Target: calcineurin B-like protein from Mesangiospermae.

Target sequence: MGCVFVKQVKHTPGYEDPVVLASETAFTVSEVEVLYELFKKISHLIIKDGLIHKEEFQLALFKNSNRHNLFADRVFDLFDVKRNGVIEFGEFVRSLSVFHPNTQQEEKIRFVFRLYDLRSTGYIEKEELKEMVIALLSESDLCLSDDVVEIIVDQTFKLADSNDDGRIDPVEWKDFVKKNPSLLKNMTLPYLK

Starting binder sequence: MENIVIVAMAYGMENLSIRFQFLWLIVAGDEDEEELDKEVEEILEERKKEFKEIVEELVKELQ

All structures and binding effects described here are computed predictions, not measurements.

## Trial 1

How do the binder substitutions A8R, D37T and L62A compare with the starting design, our first baseline?

Result: Computed binding goes down sharply. In helix 1, A8 rests against target L136, whereas arginine only grazes L136 and L137, probably a poor setting for a charge. In helix 2, T37 loses the salt bridge to target K63 and A62 scarcely reaches target I151. Any of these could contribute.

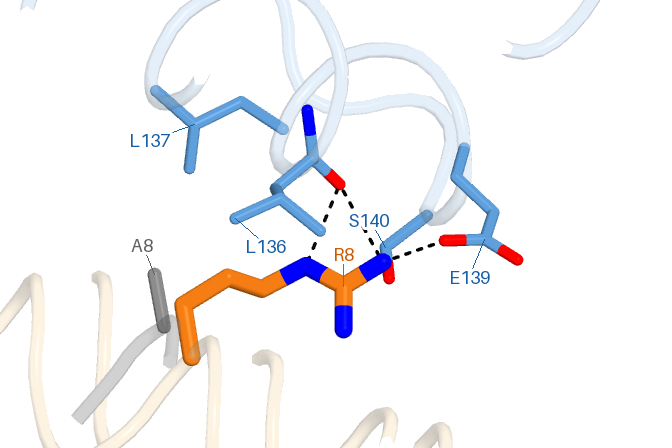
A8R near target L136 and L137, with the old side chain gray, the new one orange and target residues blue. Throughout, dashed lines are the polar contacts of just the one model drawn; some don't hold up in repeat predictions, and the text doesn't count them.

## Trial 2

What happens with A10N, K52N and V55L?

Result: Predicted binding is essentially unchanged. N10 adds hydrogen bonds to target S182, L183 and N186, and N52 adds them to D141. However, L55 loses target L142 and binder Y11 loses its bond to S140, so gains and losses may cancel.

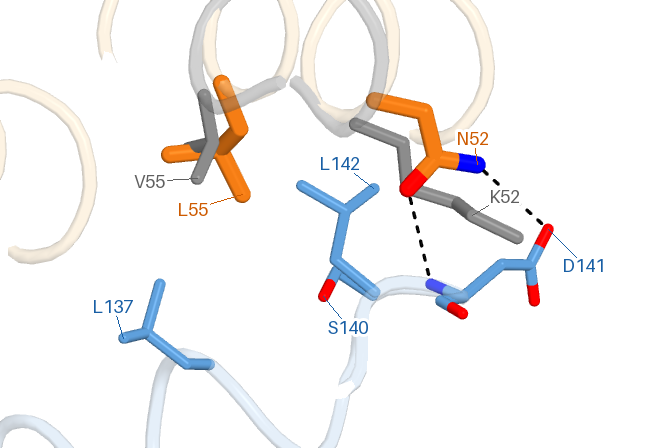
K52N and V55L beside target L137, S140, D141 and L142.

## Trial 3

What do V5L, L16S and K48E do?

Result: The design ranks lower. L5 loses target I152. Small, polar S16 gives up the hydrophobic cluster of target F71, V75 and F99, touching F62 instead. E48 replaces a salt bridge to target D141 with a hydrogen bond to S140, placing like charges near each other. Each is a plausible cost.

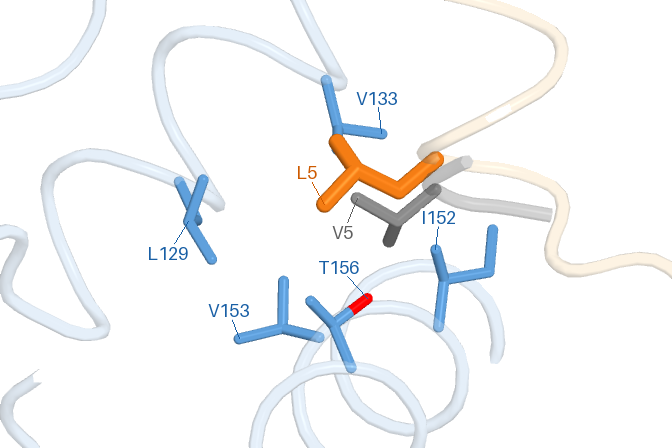
V5L among target L129, V133, I152 and T156.

## Trial 4

How does the binder fare with A8V, R19Y and E41M?

Result: Computed binding holds steady. V8 extends the contact with target L136 to L137. Y19 loses arginine's hydrogen bond to the target's L61 backbone but still lies against L61 and F62, and both it and M41 meet K63. The extra contacts bring no net advantage.

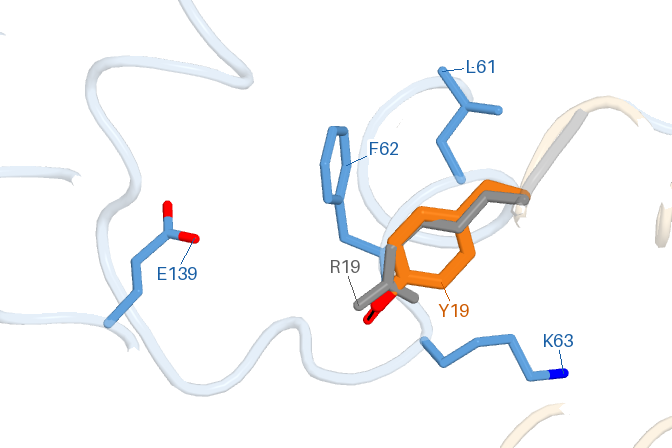
R19Y beside target L61, F62 and K63.

## Trial 5

What follows from V5I, S17K and L23F, all in helix 1?

Result: The modelled interface deteriorates. I5 keeps all of valine's partners. K17 reaches target L189 and P190 but forfeits serine's hydrogen bonds to the N186 and T188 backbone, while F23 trades target L61 for K41. The contacts point toward positions 17 and 23, without isolating either.

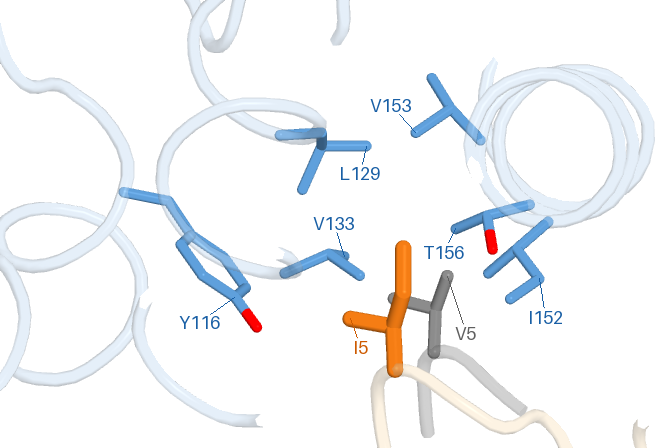
V5I among target L129, V133, I152 and T156.

## Trial 6

What does N3P do alone, in the loop before helix 1?

Result: Predicted binding is improved, and N3P enters the baseline. Asparagine's hydrogen bond to target T156 gives way to a proline ring nestled against L159, F176 and N180. Binder V5 also gains target Y116 and F176, though it loses I152. Proline probably suits this largely nonpolar patch and may steady the start of the helix.

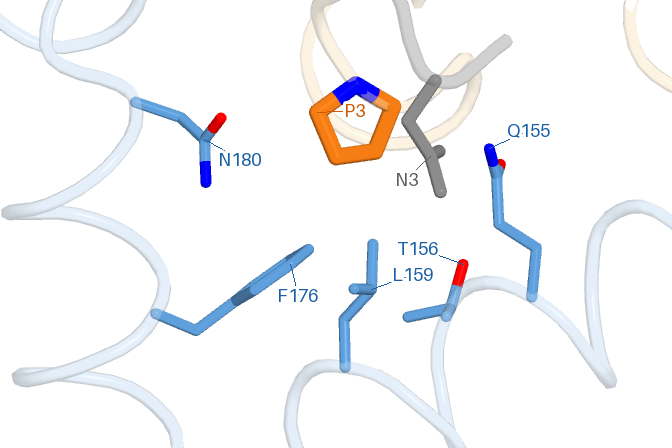
N3P near target T156, L159, F176 and N180.

## Trial 7

What is the effect of E2P, Q21D and K52R?

Result: The design ranks about level with the baseline. P2 loses a hydrogen bond to target S182, while R52 gains one to the S140 backbone. D21 touches target P190 just as glutamine does. None is carried forward from this trial.

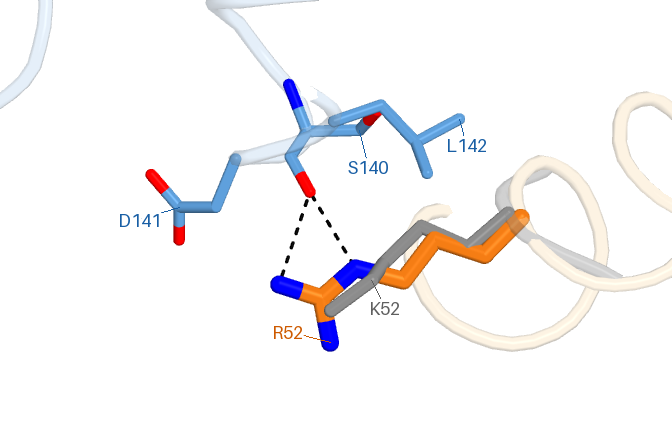
K52R beside target S140, D141 and L142.

## Trial 8

What happens when A8I and L25Q accompany K52R?

Result: Computed binding goes up, and all three join the baseline. Where alanine meets only target L136, I8 also reaches L137 and I152. Q25 merely brushes target Y191, and R52 keeps lysine's partners. Fuller hydrophobic contact at position 8 is a likely explanation, although it is not tested alone.

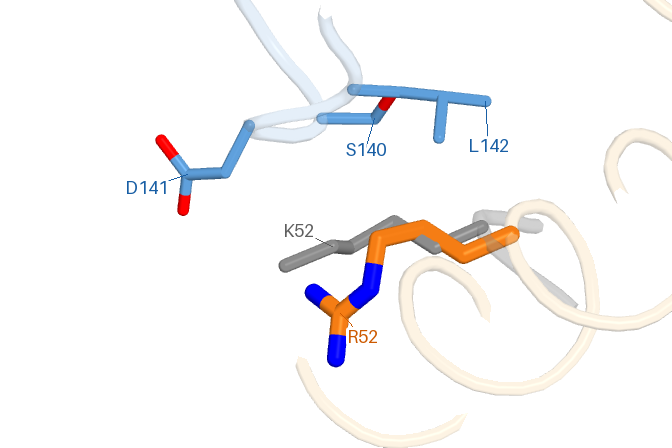
K52R near target S140, D141 and L142.

## Trial 9

How do R19S, Q25Y and K48D compare?

Result: Together they are predicted to weaken binding. S19 keeps the hydrogen bond to target L61 but loses F62 and a salt bridge to E139. Y25 finds no lasting partner. D48, like E48 earlier, gives up the salt bridge to target D141, suggesting that an acid is unwelcome here.

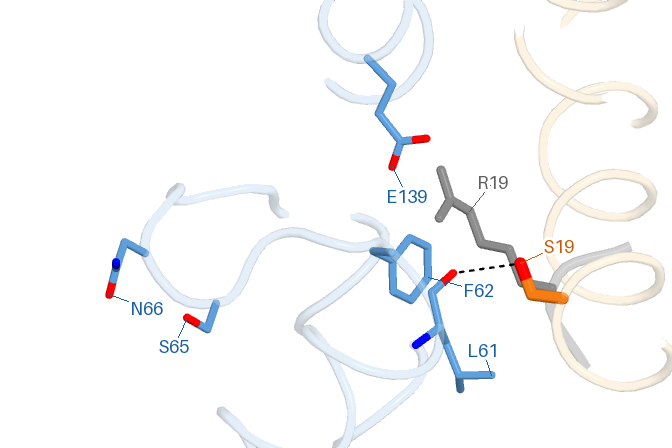
R19S near target L61, F62 and E139.

## Trial 10

What do P3Q, M9E and L16F change?

Result: Predicted binding is reduced. Q3 retains proline's partners. E9 loses target W173 and brings a charge beside Y116 and L183, which may be costly. F16 exchanges target F71 and V75 for F62 and L96, so its ring may fit this pocket less well than leucine.

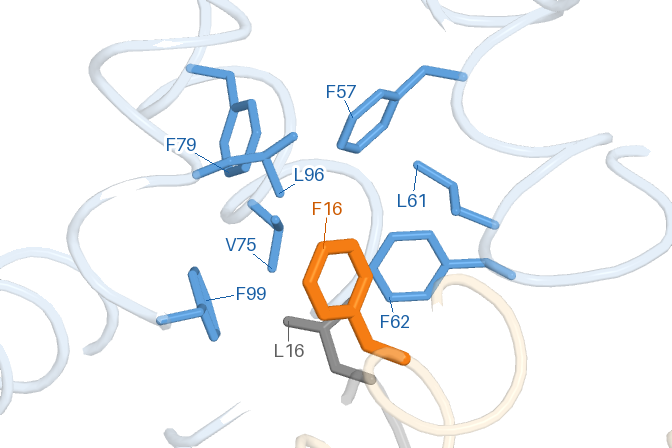
L16F among target L61, F62, V75, L96 and F99.

## Trial 11

What does V55I do by itself in helix 2?

Result: The modelled interface is neither better nor worse. Both side chains lean on target L142, and the extra carbon finds no new partner.

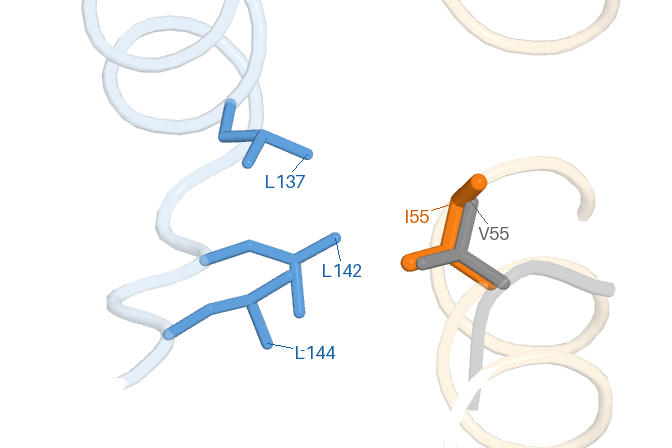
V55I beside target L137, L142 and L144.

## Trial 12

What comes of M9S, R52I and E56A?

Result: Computed binding stays about the same. S9 loses target W173 but keeps L183 and forms a hydrogen bond to Y116, which may compensate. I52 retains only target L142, and A56 has no stable contact. None of the replaced side chains appears indispensable.

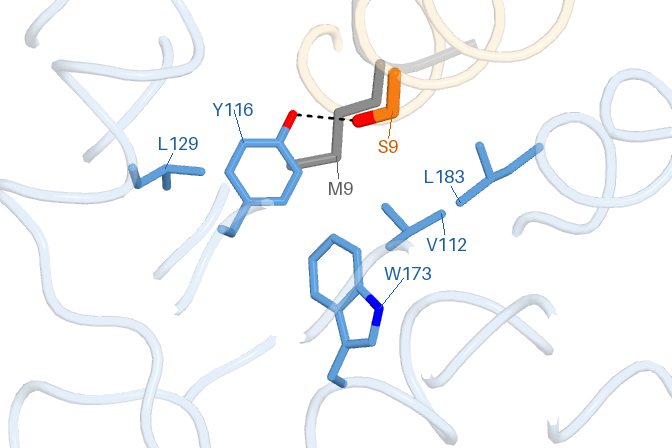
M9S near target Y116, W173 and L183.

## Trial 13

How does the binder respond to Q21D, W24Y and G29S?

Result: The design ranks higher and becomes the baseline. D21 keeps glutamine's hydrogen bond to the target's Y191 backbone and adds L189 and P190. Y24 retains target V34, L35 and L192 while exchanging E31 for Y191. S29, in the loop between the helices, only skims Y191, but binder Q25 and A28 now settle against it. This closer fit around Y191 may explain the gain, though no single substitution can be credited.

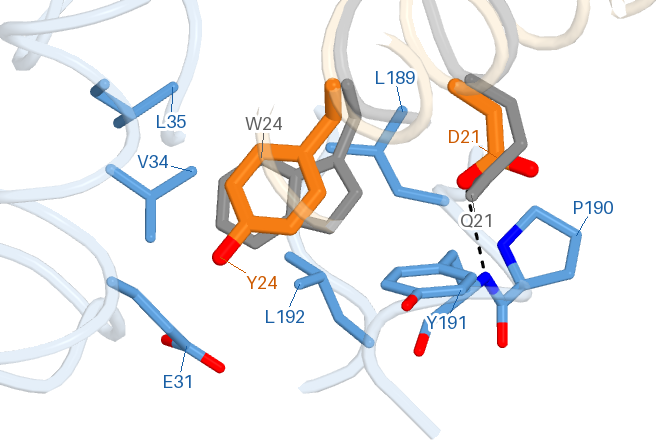
W24Y and Q21D near target V34, L35 and L189 to L192.

## Trial 14

What happens with I8K, M9K and L16M?

Result: Computed binding goes down steeply, and the binder shifts position. K8 leaves target L136 and L137 for N180 and L183. K9 loses target Y116, W173 and L183, and M16 loses F71 and V75. The shift may reflect the cost of burying neighbouring positive charges against a hydrophobic surface.

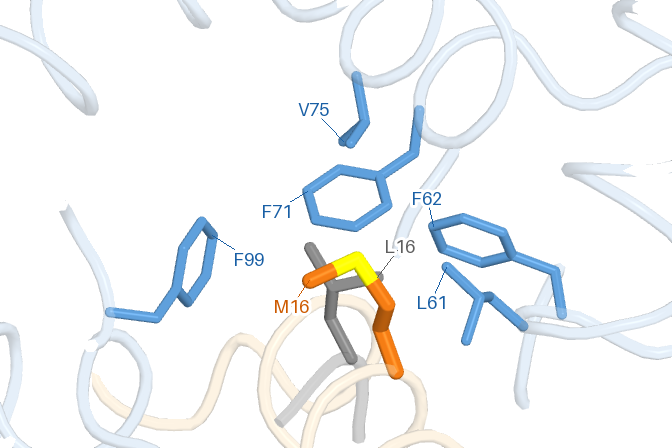
L16M among target L61, F62, F71, V75 and F99.

## Trial 15

What is the effect of V5W, E14Y and D37Y?

Result: The modelled interface deteriorates. W5 keeps valine's partners and adds target W173, though its bulk may disturb binder P3, which loses N180. Y14 and Y37 still touch target N186 and K63, respectively, but without the former hydrogen bond and salt bridge.

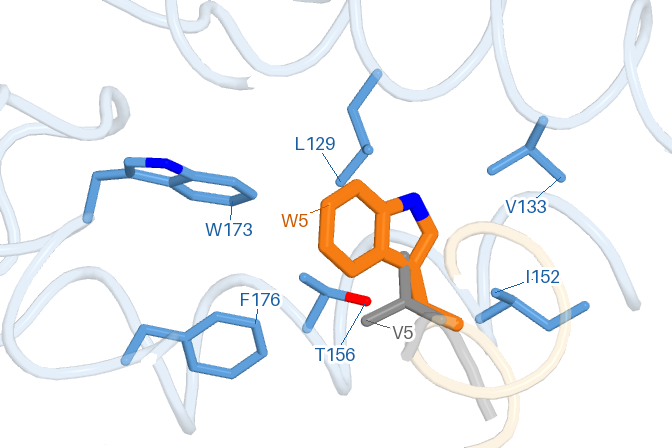
W5, introduced by V5W, among target L129, T156, W173 and F176.

## Trial 16

How do the smaller side chains of I6V, S17A and V59A fare?

Result: Predicted binding is about unchanged. V6 still meets target F176, N180 and L183. A17 loses the hydrogen bond to target N186 but gains F99, and A59 keeps L144 while losing V148. The baseline stays as it is.

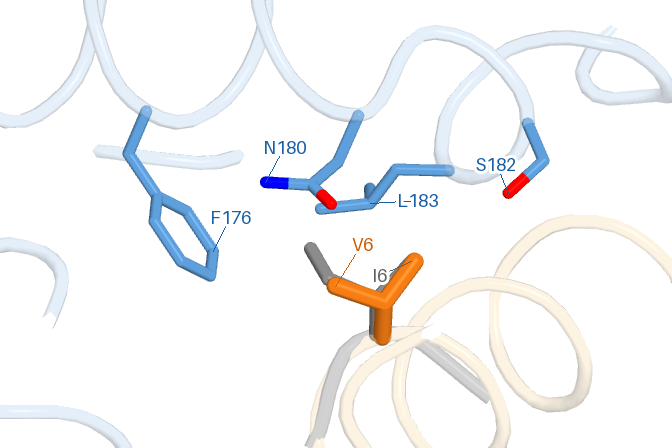
I6V beside target F176, N180 and L183.

## What the predictions favor

The best design comes from trial 13. It carries N3P, A8I, Q21D, W24Y, L25Q, G29S and K52R, and ranks far above the start, with a confidently predicted interface.

Final binder sequence: MEPIVIVIMAYGMENLSIRFDFLYQIVASDEDEEELDKEVEEILEERKKEFREIVEELVKELQ

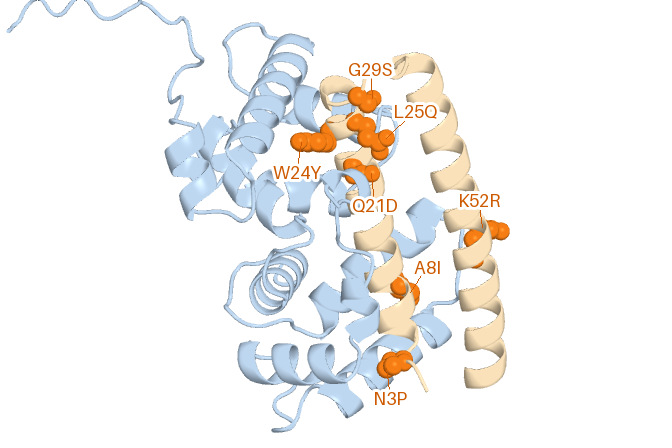
The final complex, with the target pale blue, the binder pale orange and side chains that differ from the start as orange spheres.

The predictions favor a largely hydrophobic face on binder helix 1, preceded by proline at position 3 against target L159 and F176. Isoleucine at 8 suits target L136 and L137. Valine at 5 and leucine at 16 are worth keeping, since every replacement appears in a lower-ranking design, though always alongside other substitutions. Binder M13 and F20, never varied, sit among the target's aromatic and aliphatic side chains. Farther along, the favored combination places D21, Y24 and Q25 around target Y191.

Helix 2 contributes salt bridges, from D37 to target K63 and from K48 to target D141, while positions 52, 55, 56 and 59 tolerate the changes tried. The predictions argue against losing those bridges, placing a long lysine at 17, and above all putting charges at 8 or 9, although a small neutral serine at 9 is tolerated.